Designing a minibinder against a DNA-binding protein from Thermoprotei archaeon

The target, a Thermoprotei archaeon DNA-binding protein or possibly one domain of it, had this sequence: MSSSNRELALAYLEDAEYAFEEAMRAYKRRLFHRTIRRAQECVELSLKALLRLYGVEYPRTHEVSSSLMLIKDRLPEWLRQRLNYIVETSIKLSLQRAPSFYGDEMRRIPAKRLFNEKDATDALKRARIVLELVKKLIEEWSQVPS

The starting minibinder, which served as the first reference, was: MDELEDFLDRVSRFVSSPDAARSKFSFLRRYESTILDVLSKLMKGDNVEIVALYPDLIYQLSQGDFDRDEIRRLIRRLRRASRRYRRR

Backbone model:
Amino acid sequence: MSSSNRELALAYLEDAEYAFEEAMRAYKRRLFHRTIRRAQECVELSLKALLRLYGVEYPRTHEVSSSLMLIKDRLPEWLRQRLNYIVETSIKLSLQRAPSFYGDEMRRIPAKRLFNEKDATDALKRARIVLELVKKLIEEWSQVPS
Amino acid sequence: MDELEDFLDRVSRFVSSPDAARSKFSFLRRYESTILDVLSKLMKGDNVEIVALYPDLIYQLSQGDFDRDEIRRLIRRLRRASRRYRRR
Repeated sequence: MSSSNRELALAYLEDAEYAFEEAMRAYKRRLFHRTIRRAQECVELSLKALLRLYGVEYPRTHEVSSSLMLIKDRLPEWLRQRLNYIVETSIKLSLQRAPSFYGDEMRRIPAKRLFNEKDATDALKRARIVLELVKKLIEEWSQVPS
Repeated sequence: MDELEDFLDRVSRFVSSPDAARSKFSFLRRYESTILDVLSKLMKGDNVEIVALYPDLIYQLSQGDFDRDEIRRLIRRLRRASRRYRRR
């Protein structure tokens, strides 16, 4: 069962890496709303990989910080120390997800004009950090005493 | 946890507005730093219930389906949990 959890986690992580690569491609084309969209997807999939690794059920949502907080005492200390950053990142990018698709309908601003390069740069930085933390966790998983 | 209660009051007033569903993304962008500041302070505390409920509230506010009743229910739960925590 734990090797099955690790296999599922690796599948989510692979998809998270593809999403990050998509975010970088969108950034190079100065499509910052698409950059943020894919960066959010990267963080979402990374955290779902983490939850799968721990065998934790989570709702089918784009933001899973509640599930992550419930298992914080099961996380290794080096990851617990970064938990504030991870949760903050997940919430911040989740807040940007819907506007990255639909813009601001009330103000009639399309998604393409709603986000700037600074927003996209921040999203990429955050997504890379979360992705690398989860990659490290999965890499070290075989070293965790059962 | 005065900052949480102040923010909950702001959200409560916002969701009562007739334009809330159409203006929710503008609201969330305007108060993004406040949302994250409150989160940071909550995570420094030791109340697991509040730290789990607060992200659920923010998620519900950010959804395309704008469920005022669920948002109000989460606000009530957060207020109740906050009062219990302060009495400890």

All structures and binding effects described here were computed, and only experiments could confirm them.

1. Leu39Gly + Ala52Leu made predicted binding much weaker. In the binder's second helix, Leu39 had rested against target Val87, Glu88 and Ile91, and glycine lost that hold. In the third helix, Leu52 reached target Ser66 and Leu70 better than alanine had. Stripping a hydrophobic patch of its partner was a plausible cost, though the substitutions were not separated.

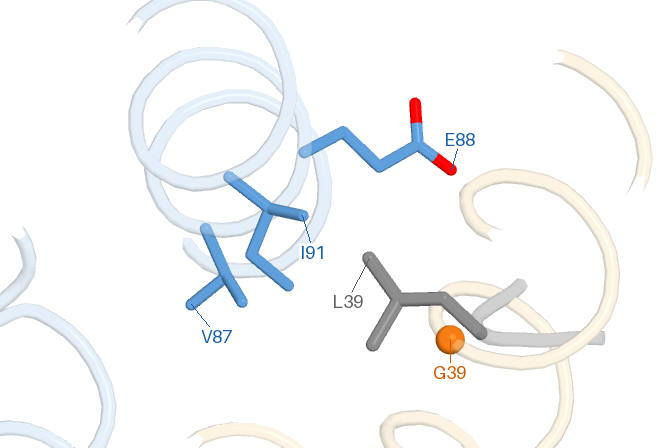
Leu39Gly is shown with the old side chain in gray, the new residue in orange, and target Val87, Glu88 and Ile91 in blue. Throughout, dashed lines are the polar contacts of just the one model drawn; a bond that most other predictions lack is treated as absent in the text.

2. Arg22Val + Glu32Ile + Leu39Gln, all in the second helix, was strongly disfavored by the calculation. Val22 only grazed target Met106, where arginine had packed, and Ile32 traded a salt bridge with target Lys92 for contact with Leu95. Gln39 still met target Val87 and Ile91, but brought a polar amide to those greasy side chains. Any of these could have contributed.

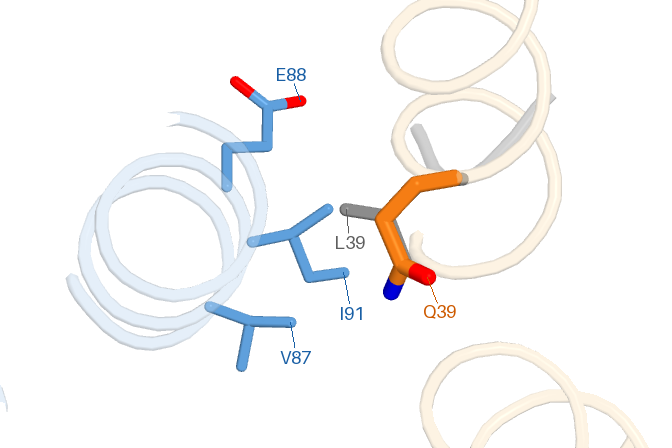
Leu39Gln is shown beside target Val87, Glu88 and Ile91.

3. Leu36Met + Leu39Tyr + Ile58Val was expected to be a much weaker binder. Met36 extended from target Lys92 to Glu88 and Ile91, Tyr39 kept leucine's partners, and Val58, in the third helix, still lay against target Leu95. A few contacts faded elsewhere, but nothing clearly explained so large a drop.

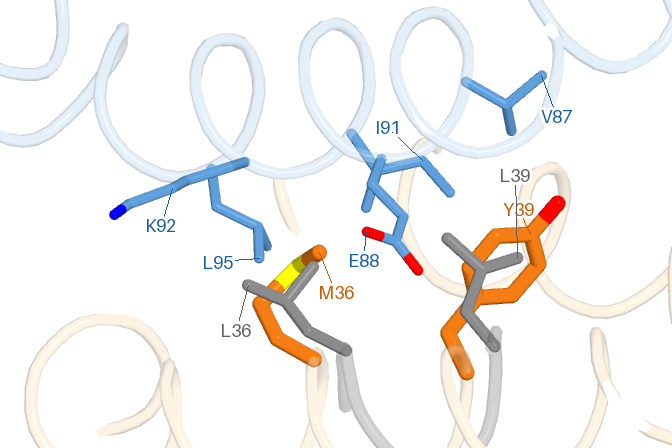
Leu39Tyr and Leu36Met are shown with target Val87, Glu88, Ile91, Lys92 and Leu95.

4. With Pro55Ala, predicted binding was stronger. Proline in the third helix had pressed against target Ser65 and Ile91, whereas alanine only brushed this area. Meanwhile binder Asp46 gained a salt bridge with target Lys72, and binder Val48 met target Met69 and Leu70. Alanine is small and restores the backbone amide hydrogen that proline lacks, so the helix may have seated more comfortably. This design became the reference.

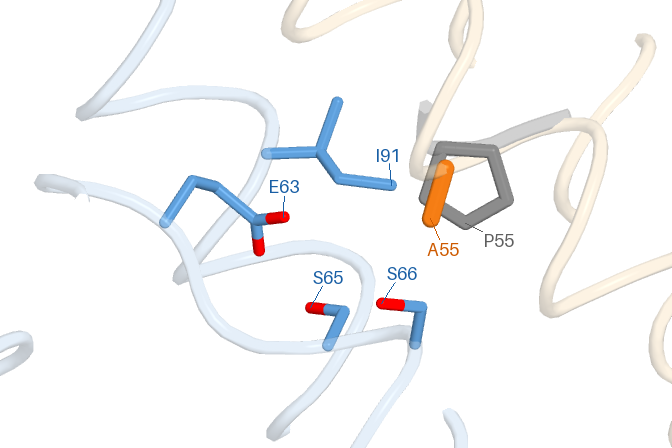
Pro55Ala is shown near target Glu63, Ser65, Ser66 and Ile91.

5. Met43Gln left predicted binding essentially unchanged. Methionine, late in the second helix, had touched target Met69, Leu83, Asn84 and Val87. Glutamine kept only Asn84 but hydrogen-bonded to its backbone, apparently a fair exchange for the hydrophobic packing. The reference kept methionine.

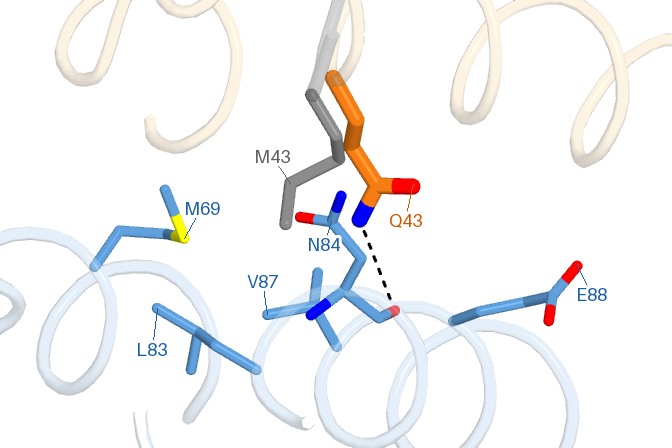
Met43Gln is shown among target Met69, Leu83, Asn84, Val87 and Glu88.

6. Ala52Ile was neither favored nor disfavored by the calculation. The larger side chain reached beyond target Ser66 to Met69 and Leu70, while binder Val48 lost Leu70. There seemed to be room here but no reward for filling it, and alanine stayed.

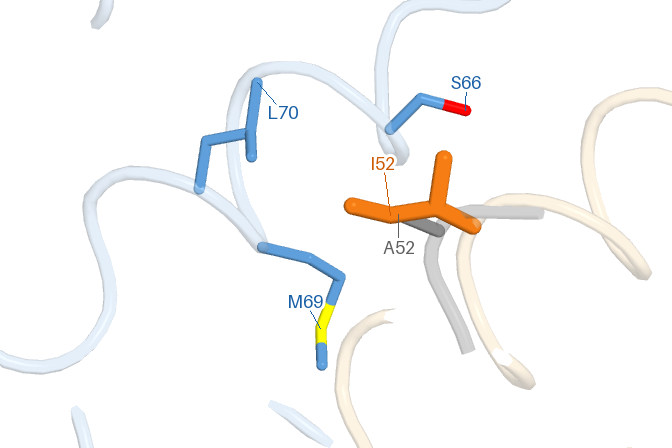
Ala52Ile is shown with target Ser66, Met69 and Leu70.

7. Ser23Ile + Ser26Tyr + Ala55Lys gave much weaker predicted binding. Early in the second helix, Ile23 lost serine's contact with target Met106, and Tyr26 exchanged a hydrogen bond to target Asp104 for packing on Arg107. Lys55 hydrogen-bonded to target Ser65 and Ser66, yet binder contacts with target Met69, Val87 and Leu95 slipped. A long, charged residue at 55 may have disturbed the fit, although it was not tested alone.

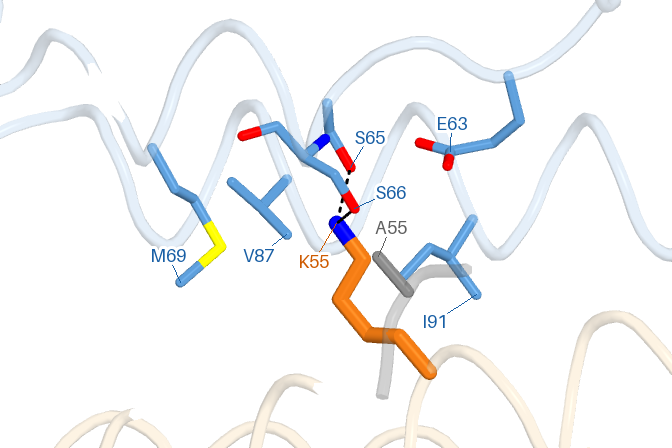
Ala55Lys is shown near target Ser65, Ser66 and Ile91.

8. Val48Ile was expected to bind about as well as the reference. Early in the third helix, isoleucine kept valine's contacts with target Met69 and Leu70 and added Lys72. The extra carbon brought no evident benefit and was not retained.

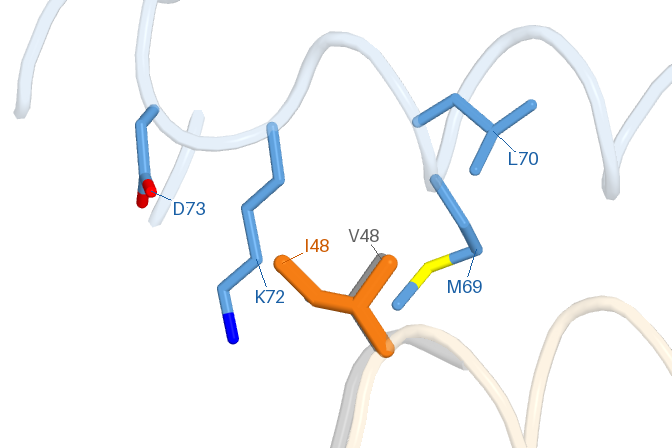
Val48Ile is shown beside target Met69, Leu70, Lys72 and Asp73.

9. Phe25Arg + Ser62Gln was favored by the calculation. In the second helix, phenylalanine had lain against target Ala98; arginine instead packed on Tyr102 and formed a salt bridge with Glu105. In the third helix, Gln62 packed against and hydrogen-bonded to target Ser94, which serine had scarcely reached. Binder Arg29 also paired with target Asp104. Longer polar side chains seemed to suit these polar partners, and both were carried into the new reference.

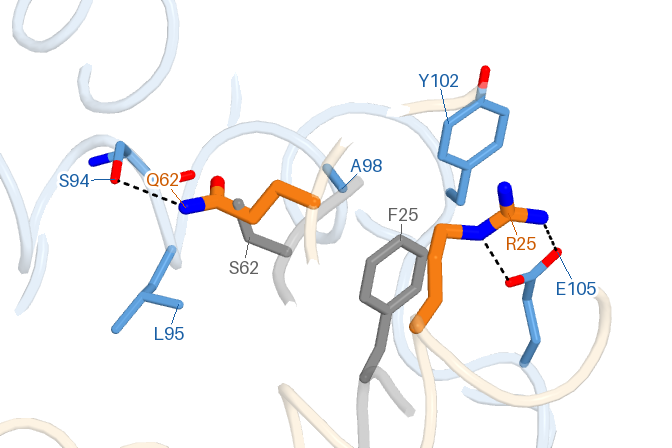
Phe25Arg and Ser62Gln are shown with target Ser94, Leu95, Ala98, Tyr102 and Glu105.

10. For Ala55Asp, predicted binding was far weaker. Contact moved from target Ser66 to Ser65, and binder Ala52 also lost Ser66. Aspartate probably placed a poorly solvated charge in a confined site near target Glu63. Together with the proline and lysine results, this suggested a preference for something small, neutral and comfortable in a helix.

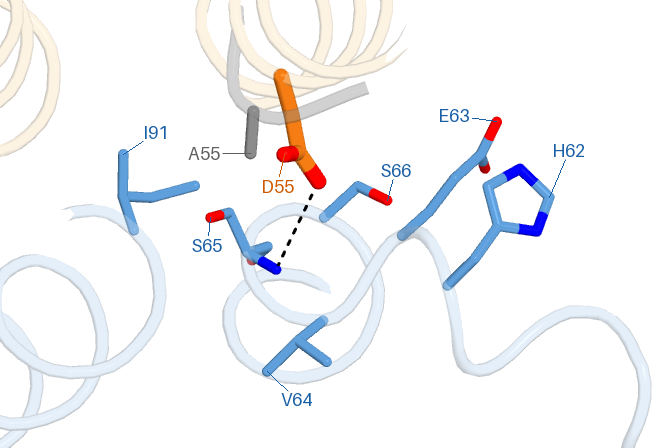
Ala55Asp is shown near target Glu63, Ser65, Ser66 and Ile91.

11. Arg25Gln made little difference to predicted binding. Glutamine gave up target Tyr102 and the Glu105 salt bridge and only skimmed Ala98 and Pro99, while binder Leu28 regained target Leu95. The salt bridge thus looked dispensable, hinting that the gain in design 9 came from Gln62 or from removing phenylalanine. Arginine stayed.

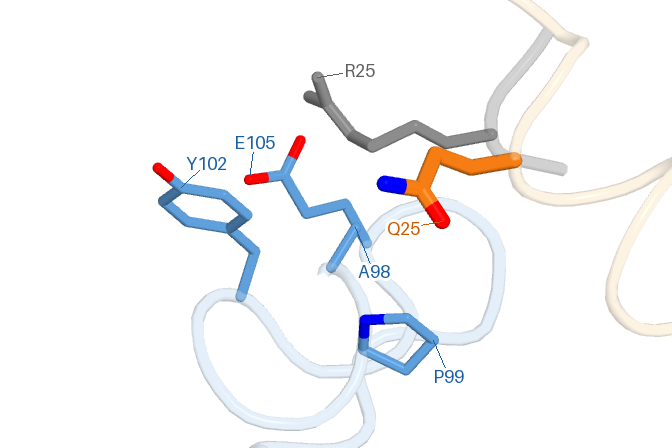
Arg25Gln is shown with target Ala98, Pro99, Tyr102 and Glu105.

12. Ser26Trp + Ala52Leu was expected to be a weaker binder. Tryptophan lay against target Met106 and Arg107, where serine had made little contact, and Leu52 kept alanine's partners, target Ser66 and Leu70. Binder Arg29 lost its salt bridge with target Asp104, and binder Glu32 and Leu36 left target Leu95. The added bulk may have shifted the second helix, but neither substitution could be singled out.

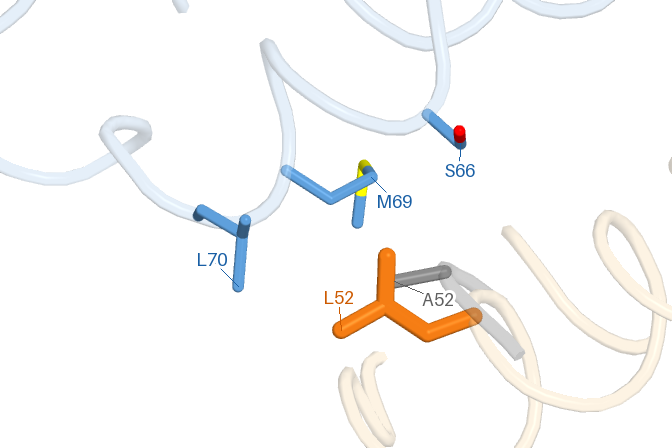
Ala52Leu is shown beside target Ser66, Met69 and Leu70.

13. With Val48Asp + Arg86Glu, predicted binding stayed about level. Asp48 kept target Met69 and added a salt bridge with Lys72, while position 86, in the fourth helix, made no lasting target contact in either form. An exposed ion pair often gains little over solvation by water, which might explain the result. Neither substitution was kept.

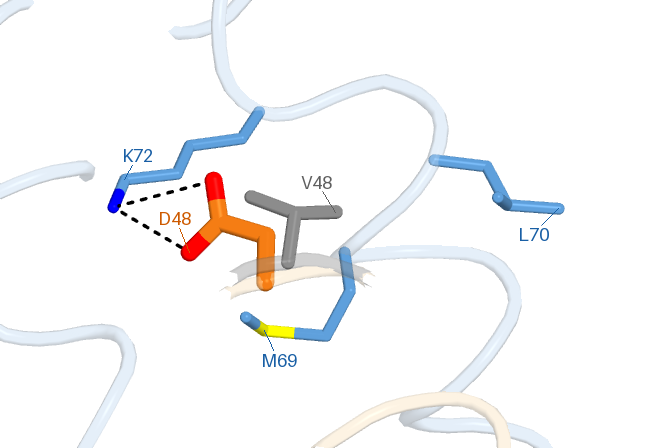
Val48Asp is shown with target Met69, Leu70 and Lys72.

14. Leu36Gln was treated as roughly neutral by the calculation. Leucine had touched target Lys92 and Leu95; glutamine kept Lys92 and hydrogen-bonded to the backbone of target Glu88 and Lys92. Polar contacts apparently made up for the lost packing, and the reference kept leucine.

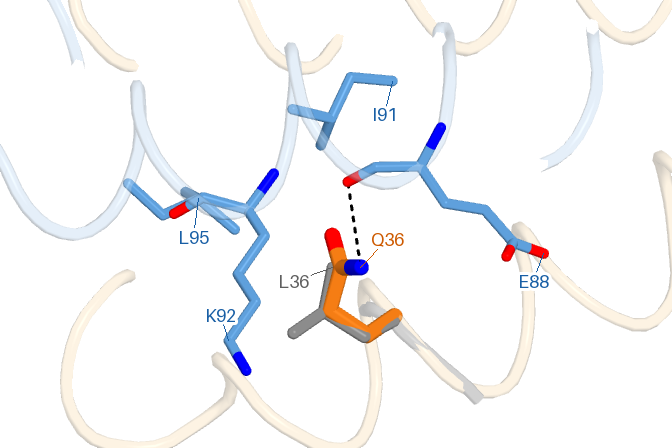
Leu36Gln is shown near target Glu88, Ile91, Lys92 and Leu95.

15. Arg29Phe + Ile35Leu, both in the second helix, weakened predicted binding. Phenylalanine kept target Leu114 and added Pro99 and Phe115, but could not maintain the salt bridge to Asp104. Leu35 met target Leu95 as isoleucine had, although binder Glu32 and Leu36 lost that contact. Either the aromatic ring or the altered packing around Leu95 could have been responsible.

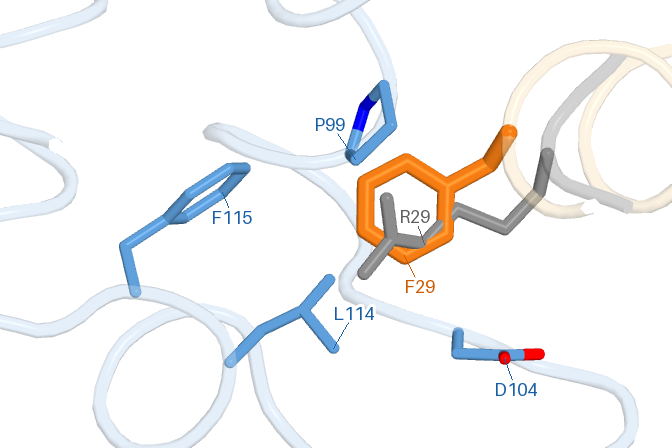
Arg29Phe is shown among target Pro99, Asp104, Leu114 and Phe115.

16. Ser40Arg + Met43Gln + Tyr59Gln was expected to be a stronger binder. In the second helix, Arg40 turned a glancing contact with target Glu88 into packing and a salt bridge, despite the like charge of target Arg126 nearby. Gln43 again hydrogen-bonded to the target's Asn84 backbone. In the third helix, tyrosine had spread along target Arg60 to Glu63, whereas glutamine touched only Thr61. Since Met43Gln alone had been neutral earlier, the gain more likely involved position 40 or 59. All three entered the reference.

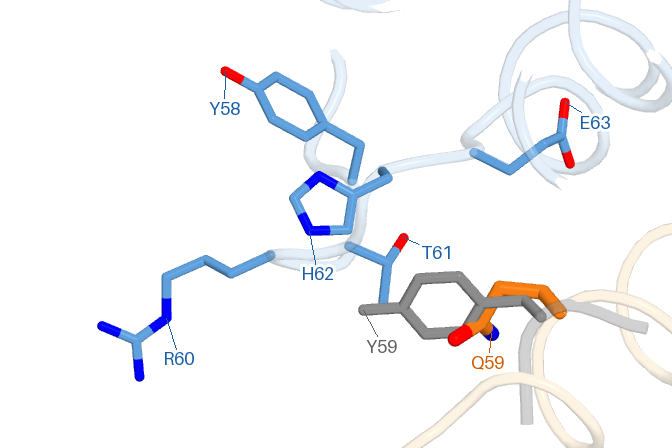
Tyr59Gln is shown beside target Arg60, Thr61, His62 and Glu63.

17. Arg29Gln produced no clear change in predicted binding. Glutamine stayed against target Pro99 and exchanged Leu114 for Asp104. A positive charge therefore seemed unnecessary here, at least in a reference that already lacked the Asp104 salt bridge. Arginine was retained.

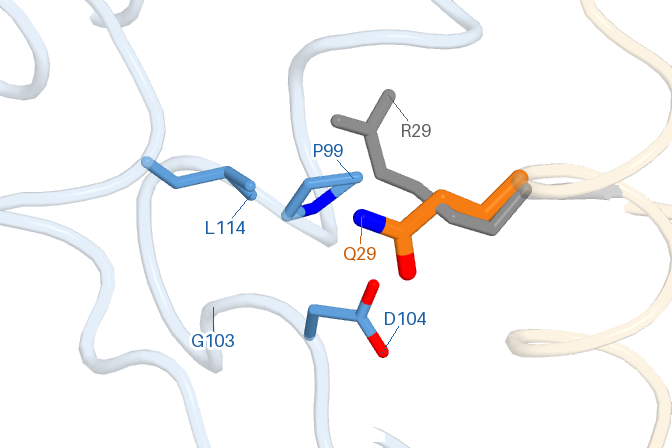
Arg29Gln is shown with target Pro99, Gly103, Asp104 and Leu114.

18. Ser23His + Val48Asp + Gln63Ser was expected to bind much like the reference. Position 23 stayed clear of the target, and Ser63, in a binder loop, lost a faint contact with target Thr61. Asp48 again paired with target Lys72, but binder Asp46 lost its own salt bridge to that lysine. One ion pair seemed simply to replace another, and nothing was carried forward.

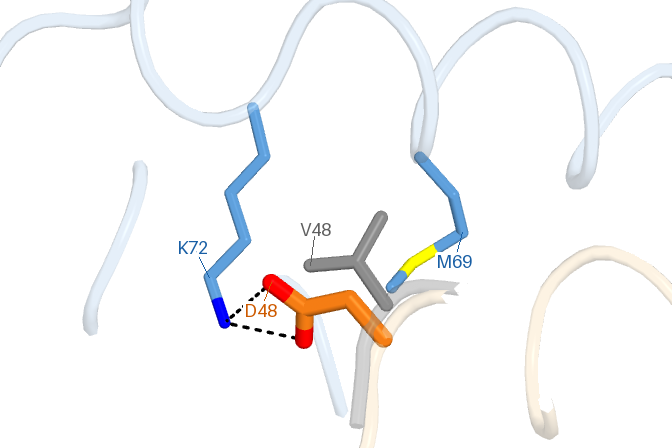
Val48Asp is shown beside target Met69 and Lys72.

19. Leu39Tyr, on its own, was disfavored by the calculation. Tyrosine kept target Glu88 and Ile91, added Val87 and hydrogen-bonded to the Asn84 backbone, while binder Gln43 lost its bond to that backbone. In keeping with the earlier designs altered here, leucine's size and nonpolar shape appeared to suit the patch better.

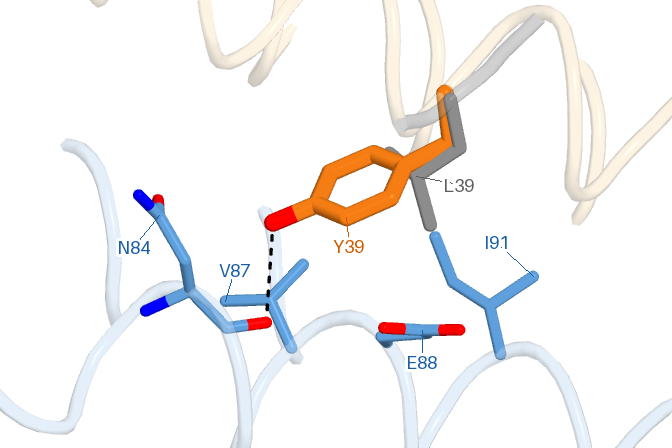
Leu39Tyr is shown near target Asn84, Val87, Glu88 and Ile91.

Design 16 was the best overall, with much stronger predicted binding than the start and a confidently modelled interface. It carried Phe25Arg + Ser40Arg + Met43Gln + Pro55Ala + Tyr59Gln + Ser62Gln, giving this sequence: MDELEDFLDRVSRFVSSPDAARSKRSFLRRYESTILDVLRKLQKGDNVEIVALYADLIQQLQQGDFDRDEIRRLIRRLRRASRRYRRR

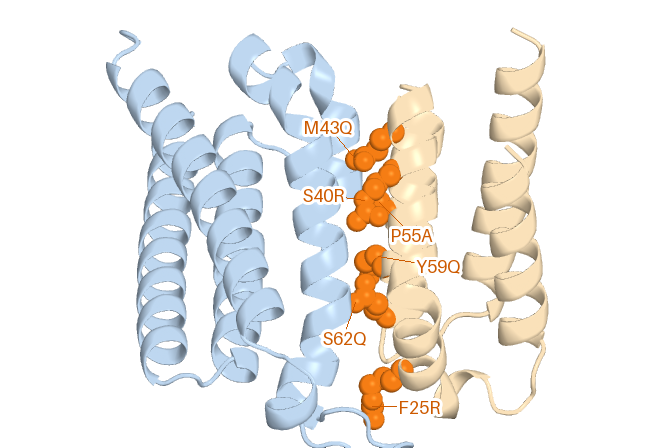
The final complex is shown with the target in pale blue, the binder in pale orange, and side chains that differ from the start as orange spheres.

The predictions favored a binder whose second and third helices covered the target's hydrophobic patches with moderately sized side chains. Binder Leu39 lay against target Ile91 and Glu88, binder Leu28 and Ile35 against target Leu95, and binder Val48 and Val51 against target Met69. The clearest preferences were for leucine at 39 and a small, neutral alanine at 55, next to target Ser66.

Around this core, the calculation favored long polar side chains, though only tested in groups: binder Gln62 at target Ser94, Arg40 at Glu88, Gln59 at Thr61 and Arg25 at Glu105. Binder positions 25, 29, 36 and 43 each accepted glutamine, and 48 and 52 accepted isoleucine, with little predicted change. The substitutions to avoid were aspartate or proline at 55 and tyrosine at 39. Less certainly, because they came only in combinations, the predictions also went against lysine at 55, glycine or glutamine at 39, leucine at 52, and aromatic residues at 26 or 29.